# Reading substitutions in an antibody against a BON domain-containing protein

The target, a BON domain-containing protein from Armatimonadota (possibly one domain of it): MPAVNKEAMLRVRALVNRRYVDASLLNIHVIGGTVHFTGVLRHLRNHPDIDLRAEMEHITHIVRQQPGLREVIWDVTVRD

The starting antibody Fv: VH: QVQLQESGPGLVKPSETLSLTCTVSGFSLSKSAVHWVRQAPGKGLEWLGVINYKGETKYNTPFTSRLTISVDTSKNQFSLKLSSVTAADTAVYYCARSHSTPFTHWGQGTLVTVSS VL: EIVLTQSPDFQSVTPKEKVTITCRASQSVYDDLHWYQQKPDQSPKLLIKHATTLLSGIPSRFSGSGSGTDFTLTINSLEAEDAATYYCQQKDNGLYTFGQGTKLEIK

Structure prediction before any mutation:
Amino acid sequence: MPAVNKEAMLRVRALVNRRYVDASLLNIHVIGGTVHFTGVLRHLRNHPDIDLRAEMEHITHIVRQQPGLREVIWDVTVRD
Amino acid sequence: QVQLQESGPGLVKPSETLSLTCTVSGFSLSKSAVHWVRQAPGKGLEWLGVINYKGETKYNTPFTSRLTISVDTSKNQFSLKLSSVTAADTAVYYCARSHSTPFTHWGQGTLVTVSS
Amino acid sequence: EIVLTQSPDFQSVTPKEKVTITCRASQSVYDDLHWYQQKPDQSPKLLIKHATTLLSGIPSRFSGSGSGTDFTLTINSLEAEDAATYYCQQKDNGLYTFGQGTKLEIK
Repeated sequence: MPAVNKEAMLRVRALVNRRYVDASLLNIHVIGGTVHFTGVLRHLRNHPDIDLRAEMEHITHIVRQQPGLREVIWDVTVRD
Repeated sequence: QVQLQESGPGLVKPSETLSLTCTVSGFSLSKSAVHWVRQAPGKGLEWLGVINYKGETKYNTPFTSRLTISVDTSKNQFSLKLSSVTAADTAVYYCARSHSTPFTHWGQGTLVTVSS
Repeated sequence: EIVLTQSPDFQSVTPKEKVTITCRASQSVYDDLHWYQQKPDQSPKLLIKHATTLLSGIPSRFSGSGSGTDFTLTINSLEAEDAATYYCQQKDNGLYTFGQGTKLEIK
């Protein structure tokens, strides 16, 4: 089985937590330099200006800048 | 071809209500928010507030008692009302579209002068 | 409230020179810092989003750097059309603020 990179997963979680999104139901797995997002991404209260898909693009950009991370796969339900 | 266009009276008397409309086209209202920003002559940019297509708003702190932003999605129109104006409210008023936090498109601006 | 302080307020510059404008945030804004250009009698235009990402159609002589509290906009070889006022912008706790602006003039 490919190795799960828990340290990279925790770093990615920290990056996501800085965004204006509700990621409480988001699952993050890092395997072989690929970040997999599954679960649900929801809109935060009191942020009428936030578009979740634009935030997903921003998160992808940040993750690809991290050492050893090259790919991002989104397999999430987006709830506005 | 995203477009935003401000309109409204260019002259408003002190103590009255400044009322502006922003008419938009070329983008999905459900994926965007519309902001109002003003710029006094020779001064910097001042954010006033934001509204989304559901009518949910957030206002800059100094304006919470005087500012109302609203939307009519059937007309693709966003409105700004600023009550009890003084000369300090003289400015060019812009509406701007955001896709999340950056303001990606701006209207041309409309000058509103507050004068007796 | 986060205050954005730009430096300098004004700069008179010669074409072809490298120009650096700074924006300092009073608290960390991570990479949530955007740069706008406003030419005389025009609306602002987004140049750089998220500190470093150049928008499509913006000349490559523009670049952005920084994260946290200290941000820089660089014009590597100034052209006459770059004479404008430049603003940084951030969002914190639902509220947006702009820096006070940096005006560039051609010598």

The site combines target loop residues Arg19, Tyr20, Arg45 to Asp51 and Asp80 with helical residues including Arg18, Ala54, Glu55, Glu57, His58 and His61. Antibody residues carry H: or L: for the heavy or light chain and are numbered sequentially along each; target residues have no prefix.

All structures and binding outcomes here are computed predictions, not measurements. Each candidate is built on and compared with the baseline, the best design so far.

## 1. H:H99R

With H:H99R in CDR-H3, the antibody is expected to be a stronger binder and becomes the baseline. The histidine hydrogen-bonds to Asp51 and rests against Asp51 and Ala54. Arginine keeps that packing and forms salt bridges with Asp51 and Glu57. Its length and positive charge likely suit this acidic patch.

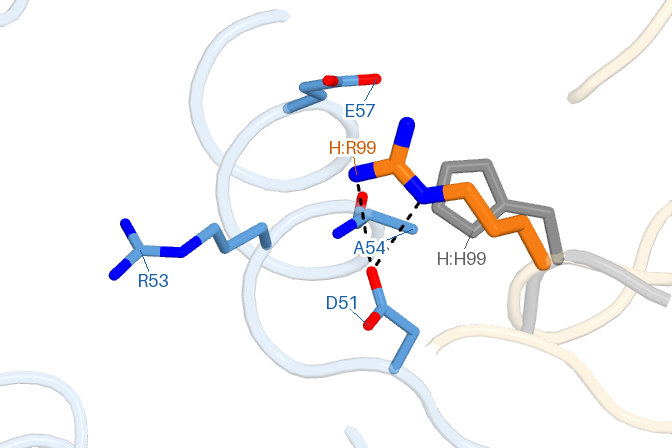
H:H99R beside Asp51, Arg53, Ala54 and Glu57, with the old side chain gray, the new one orange and target residues blue. Here and below, any dashes link polar atoms that lie close in one sampled model; the description keeps to bonds found in a majority of the models.

## 2. H:K31R, H:S100K, L:Y30D, L:H50T

The modelled interface deteriorates sharply, and the baseline stays. H:Arg31 gains a salt bridge to Asp51 and H:Lys100 another to Glu57, but the hydrogen bonds from H:Ser100 to Asp49, Asp51 and Glu55 disappear. The light-chain substitutions give up packing against Arg18 and His58. The antibody also shifts, and H:Arg99 loses Glu57. The new charge pairs apparently cannot repay these losses.

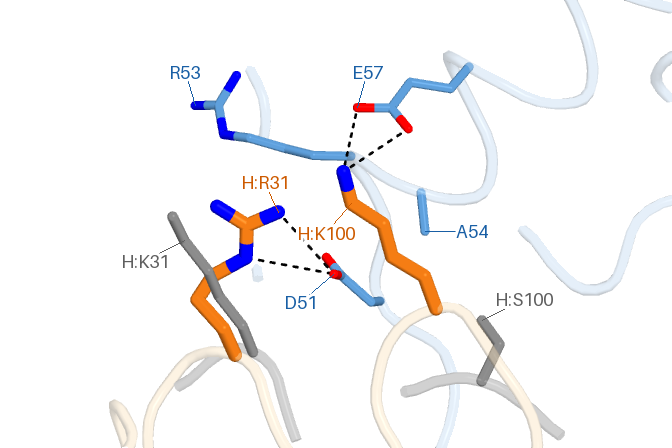
H:S100K and H:K31R near Asp51, Ala54 and Glu57, with the old binder superimposed on the new pose.

## 3. H:S100D, L:Y30V, L:D31G, L:T53M

This candidate is expected to be a weaker binder and is dropped. H:Asp100 exchanges the serine's hydrogen bonds for a salt bridge with Arg19, while lying close to Glu55, which may repel it. In CDR-L1, packing on Arg18 and a hydrogen bond to His58 give way to backbone hydrogen bonds with Tyr20 and Arg18. L:Met53 leans on His61, where threonine made a hydrogen bond.

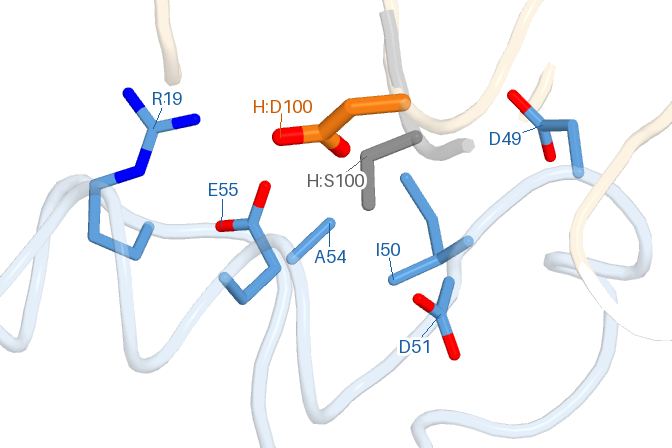
H:S100D among Arg19, Asp49, Asp51, Ala54 and Glu55.

## 4. H:E56R, H:T101Q, L:Y30W, L:N93G

The modelled interface improves, and all four substitutions enter the baseline. L:Gly93 in CDR-L3 makes a backbone hydrogen bond to Tyr20, which the asparagine only grazed. H:Arg56 in CDR-H2 packs against Arg45 despite their like charges, as flat guanidinium groups sometimes do. L:Trp30 preserves packing on Arg18, and H:Gln101 comes just within reach of Arg19 and Tyr20. No single change can be credited.

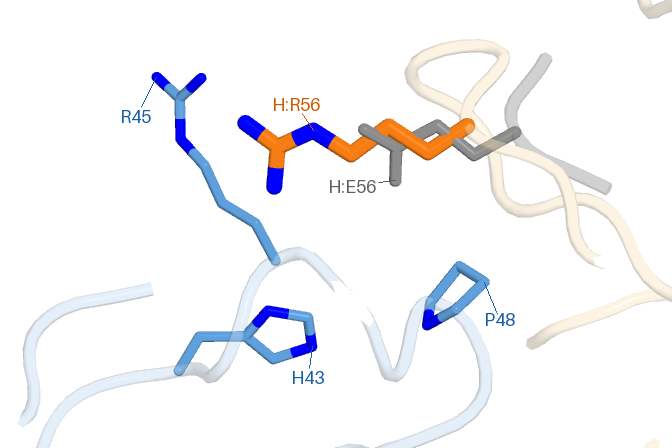
H:E56R with His43, Arg45 and Pro48.

## 5. H:R56E, L:W30G

Predicted binding is essentially unchanged, so the baseline is kept. Restoring H:Glu56 removes the packing against Arg45, and L:Gly30 hardly reaches Arg18. Unless the effects cancel, neither contact seems to contribute much.

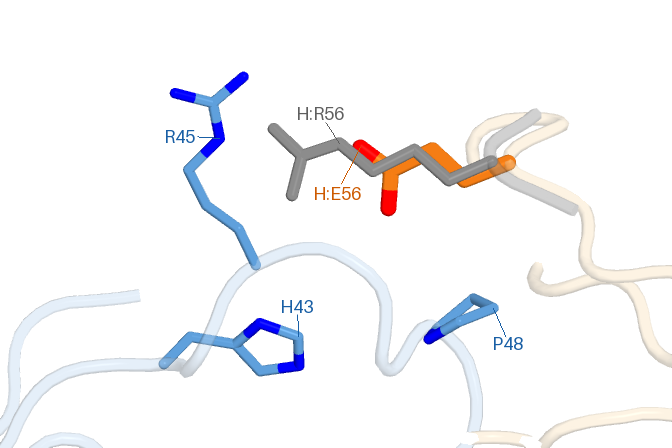
H:R56E with His43, Arg45 and Pro48.

## 6. H:S100I

H:S100I alone is expected to give a much weaker binder and is discarded. The serine hydrogen-bonds to Glu55 and the backbones of Asp49 and Asp51, and nestles against Ile50. Isoleucine touches only Ala54, and neighbouring H:Arg99 loses its hold on Asp51 and Ala54. A branched side chain without a hydroxyl probably cannot fit this tight polar spot.

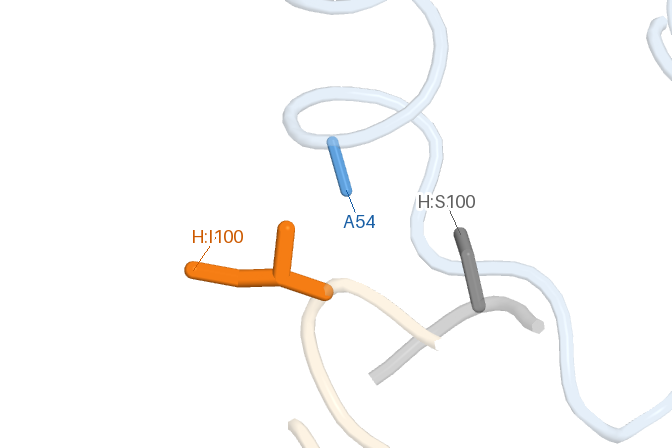
H:S100I near Ala54, with the old binder superimposed on the new pose.

## 7. L:D32W, L:K91Y

Here the modelled interface deteriorates greatly, and neither change is kept. L:Trp32 lies against Arg19 and Tyr20, while L:Tyr91 contacts Tyr20, His47, Asp49 and Ile50. Gone are the salt bridges from L:Asp32 to Arg19 and from L:Lys91 to Asp49, along with the lysine's hydrogen bond to His47. Aromatic packing appears a poor replacement for these matched charges.

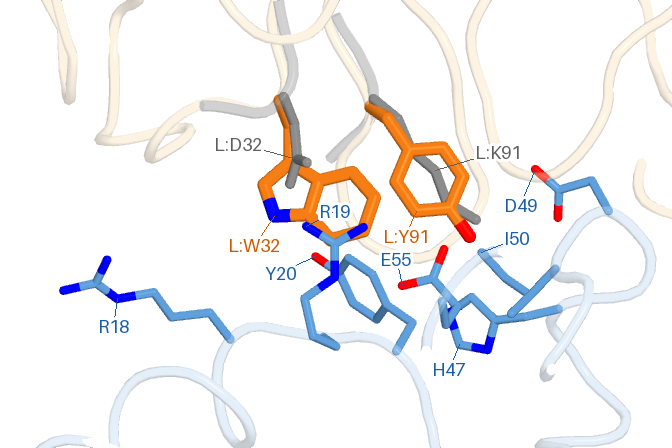
L:K91Y and L:D32W among Arg19, Tyr20, His47, Asp49 and Ile50.

## 8. H:N52L, H:K54N, L:W30D, L:D31Y

A much weaker binder is expected, and the baseline stands. The candidate cannot be placed reliably on the target, so its contacts are unknown. In the baseline, H:Asn52 hydrogen-bonds to the Pro48 backbone and L:Asp31 engages Arg19 and His58. Losing these may matter more than changing L:Trp30 or H:Lys54, which only brushes Asp80.

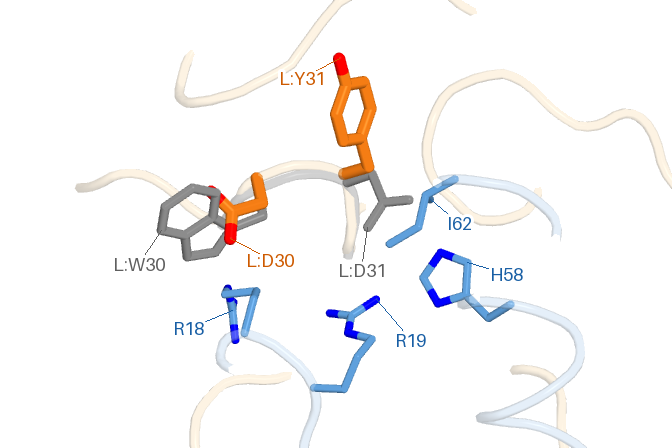
L:D31Y and L:W30D near Arg18, Arg19 and His58, with the variant overlaid on the earlier design's pose.

## 9. L:D31S, L:K91D

The modelled interface deteriorates, and this pair is left behind. L:Ser31 retains neither the aspartate's salt bridge to Arg19 nor its hydrogen bond to His58. L:Asp91 puts a negative charge beside Asp49, the lysine's former partner, plausibly turning attraction into repulsion.

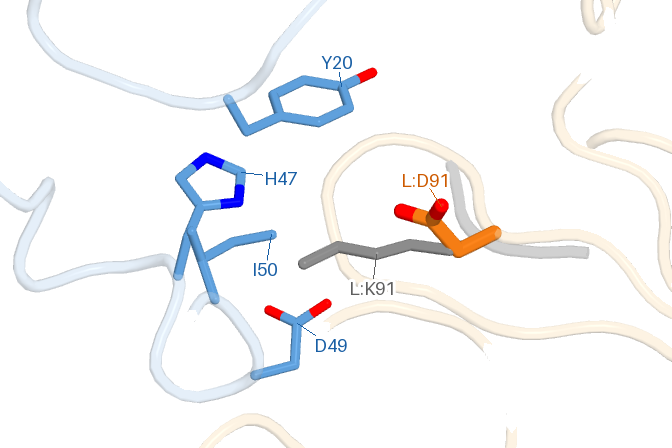
L:K91D beside Tyr20, His47, Asp49 and Ile50.

## 10. H:A33I, H:V50N, H:R99I, H:S100H

This combination is expected to be a far weaker binder and is not adopted. No dependable model of the complex emerges. It removes both H:Arg99 and H:Ser100, which grip the acidic patch, a likely cause. Enlarging H:Ala33 may also crowd Asp49, near which H:Val50 sits too.

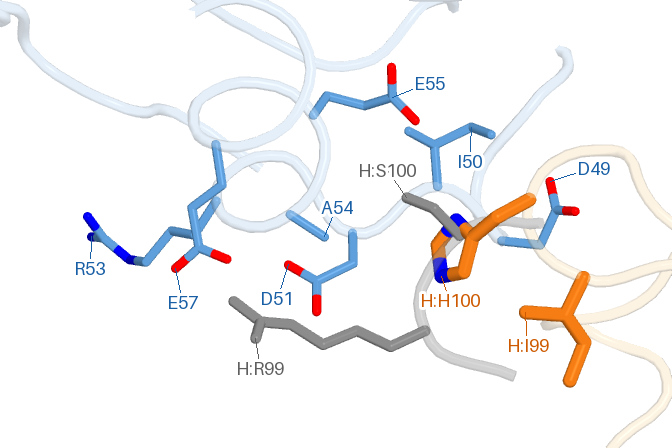
H:S100H and H:R99I with Asp49, Asp51, Ala54, Glu55 and Glu57.

## 11. H:R56E, H:K58A, L:W30Y, L:G93D

The modelled interface holds about level, leaving the baseline in place. Packing against Arg45 is again lost, while H:Ala58 meets Pro48 and L:Tyr30 still covers Arg18. L:Asp93 trades the backbone bond to Tyr20 for a hydrogen bond to His47. These positions appear tolerant. H:Gln101 is the only substitution left here from candidate 4, which hints at a role, though its faint contacts do not explain one.

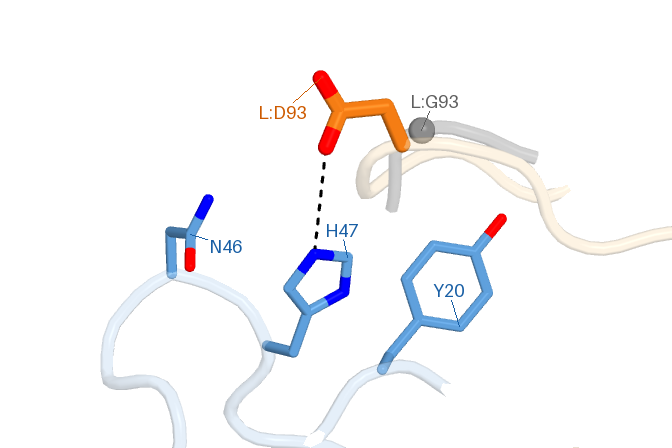
L:G93D near Tyr20, Asn46 and His47.

## 12. L:D31L, L:D32G

Replacing both aspartates makes the modelled interface deteriorate steeply, so they stay. Each forms a salt bridge with Arg19, and L:Asp31 also hydrogen-bonds to His58. Neither replacement keeps a lasting contact. This acidic CDR-L1 pair looks like an anchor, although the share of each residue is unresolved.

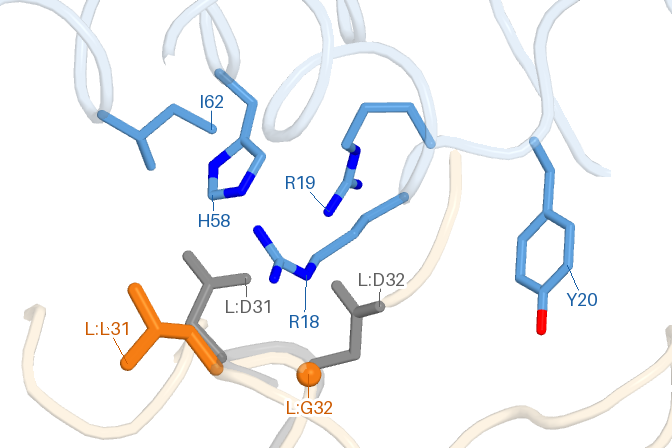
L:D31L and L:D32G with Arg18, Arg19, Tyr20 and His58.

## 13. H:Y53R

H:Y53R is expected to bind about as well as the baseline and is not carried forward. Neither side chain at this CDR-H2 position steadily engages the target, so the added charge presumably finds no partner.

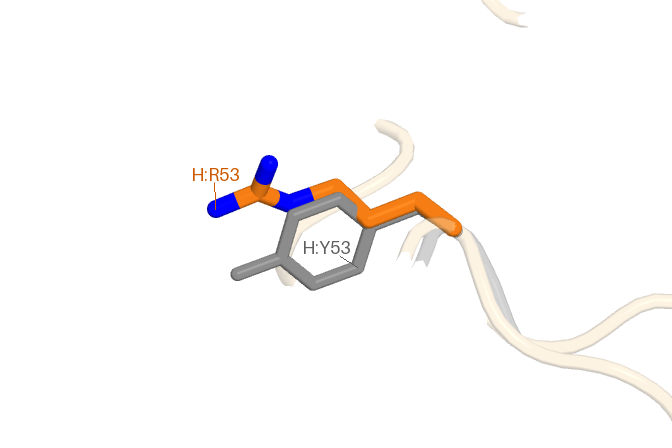
H:Y53R, with no target residue near enough to draw.

## 14. L:T53L, L:D92Y

This candidate is expected to be a stronger binder and takes over as the baseline. In CDR-L2, L:Leu53 packs against His61, which threonine only skims in the preceding baseline. L:Tyr92, like the aspartate before it, has just a glancing contact with Tyr20. Nonpolar contact with the histidine ring is a plausible explanation, but the two substitutions are not tested separately.

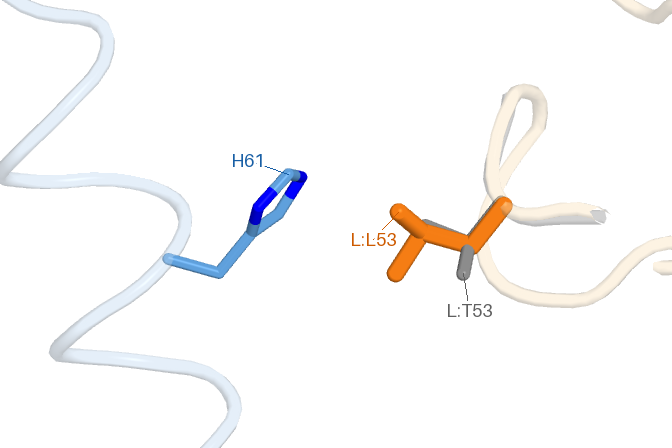
L:T53L next to His61.

## 15. H:V50R, H:K54N, H:S98Y, L:K91L

The modelled interface deteriorates severely, and the baseline is retained. The binding geometry is too uncertain to read. In the baseline, H:Val50, H:Ser98 and L:Lys91 all border Asp49. Arginine and tyrosine may overfill that space, and leucine cannot supply the lysine's salt bridge.

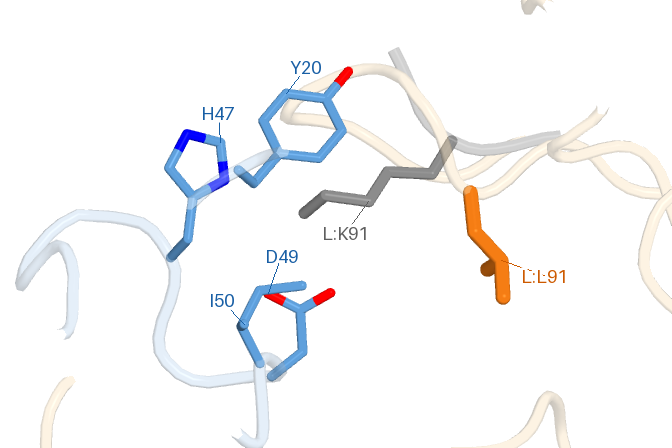
L:K91L near Tyr20, His47, Asp49 and Ile50, with the variant overlaid on the earlier design's pose.

## The resulting design

Candidate 14 is the best overall and is expected to be a much stronger binder than the starting antibody. It carries H:E56R, H:H99R, H:T101Q, L:Y30W, L:T53L, L:D92Y and L:N93G, and its interface is predicted with confidence.

Its sequence: VH: QVQLQESGPGLVKPSETLSLTCTVSGFSLSKSAVHWVRQAPGKGLEWLGVINYKGRTKYNTPFTSRLTISVDTSKNQFSLKLSSVTAADTAVYYCARSRSQPFTHWGQGTLVTVSS VL: EIVLTQSPDFQSVTPKEKVTITCRASQSVWDDLHWYQQKPDQSPKLLIKHATLLLSGIPSRFSGSGSGTDFTLTINSLEAEDAATYYCQQKYGGLYTFGQGTKLEIK

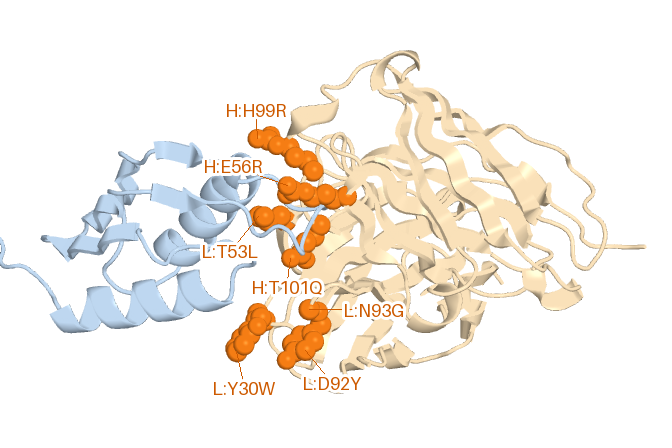
The final complex, with the target pale blue, the binder pale orange and side chains that differ from the start as orange spheres.

## What this target wants

The predictions favor matched charges and a close polar fit at the centre of the site. The clearest evidence, from single substitutions, supports the long, positive H:Arg99 against Asp51 and Glu57, and the small, hydrogen-bonding H:Ser100 between the target loop and Glu55. Grouped substitutions support the acidic L:Asp31 and L:Asp32 facing Arg19, and the positive L:Lys91 facing Asp49.

More tentatively, they favor compact H:Ala33 and H:Val50 around Asp49, polar H:Asn52 at the Pro48 backbone, and nonpolar L:Leu53 on His61, introduced together with L:Tyr92. Positions H:53, H:56, H:58, L:30 and L:93 appear to allow variety.

They disfavor bulk or charge at H:100, an acid at L:91, and giving up the central salt bridges for hydrophobic or aromatic side chains, even when those add packing.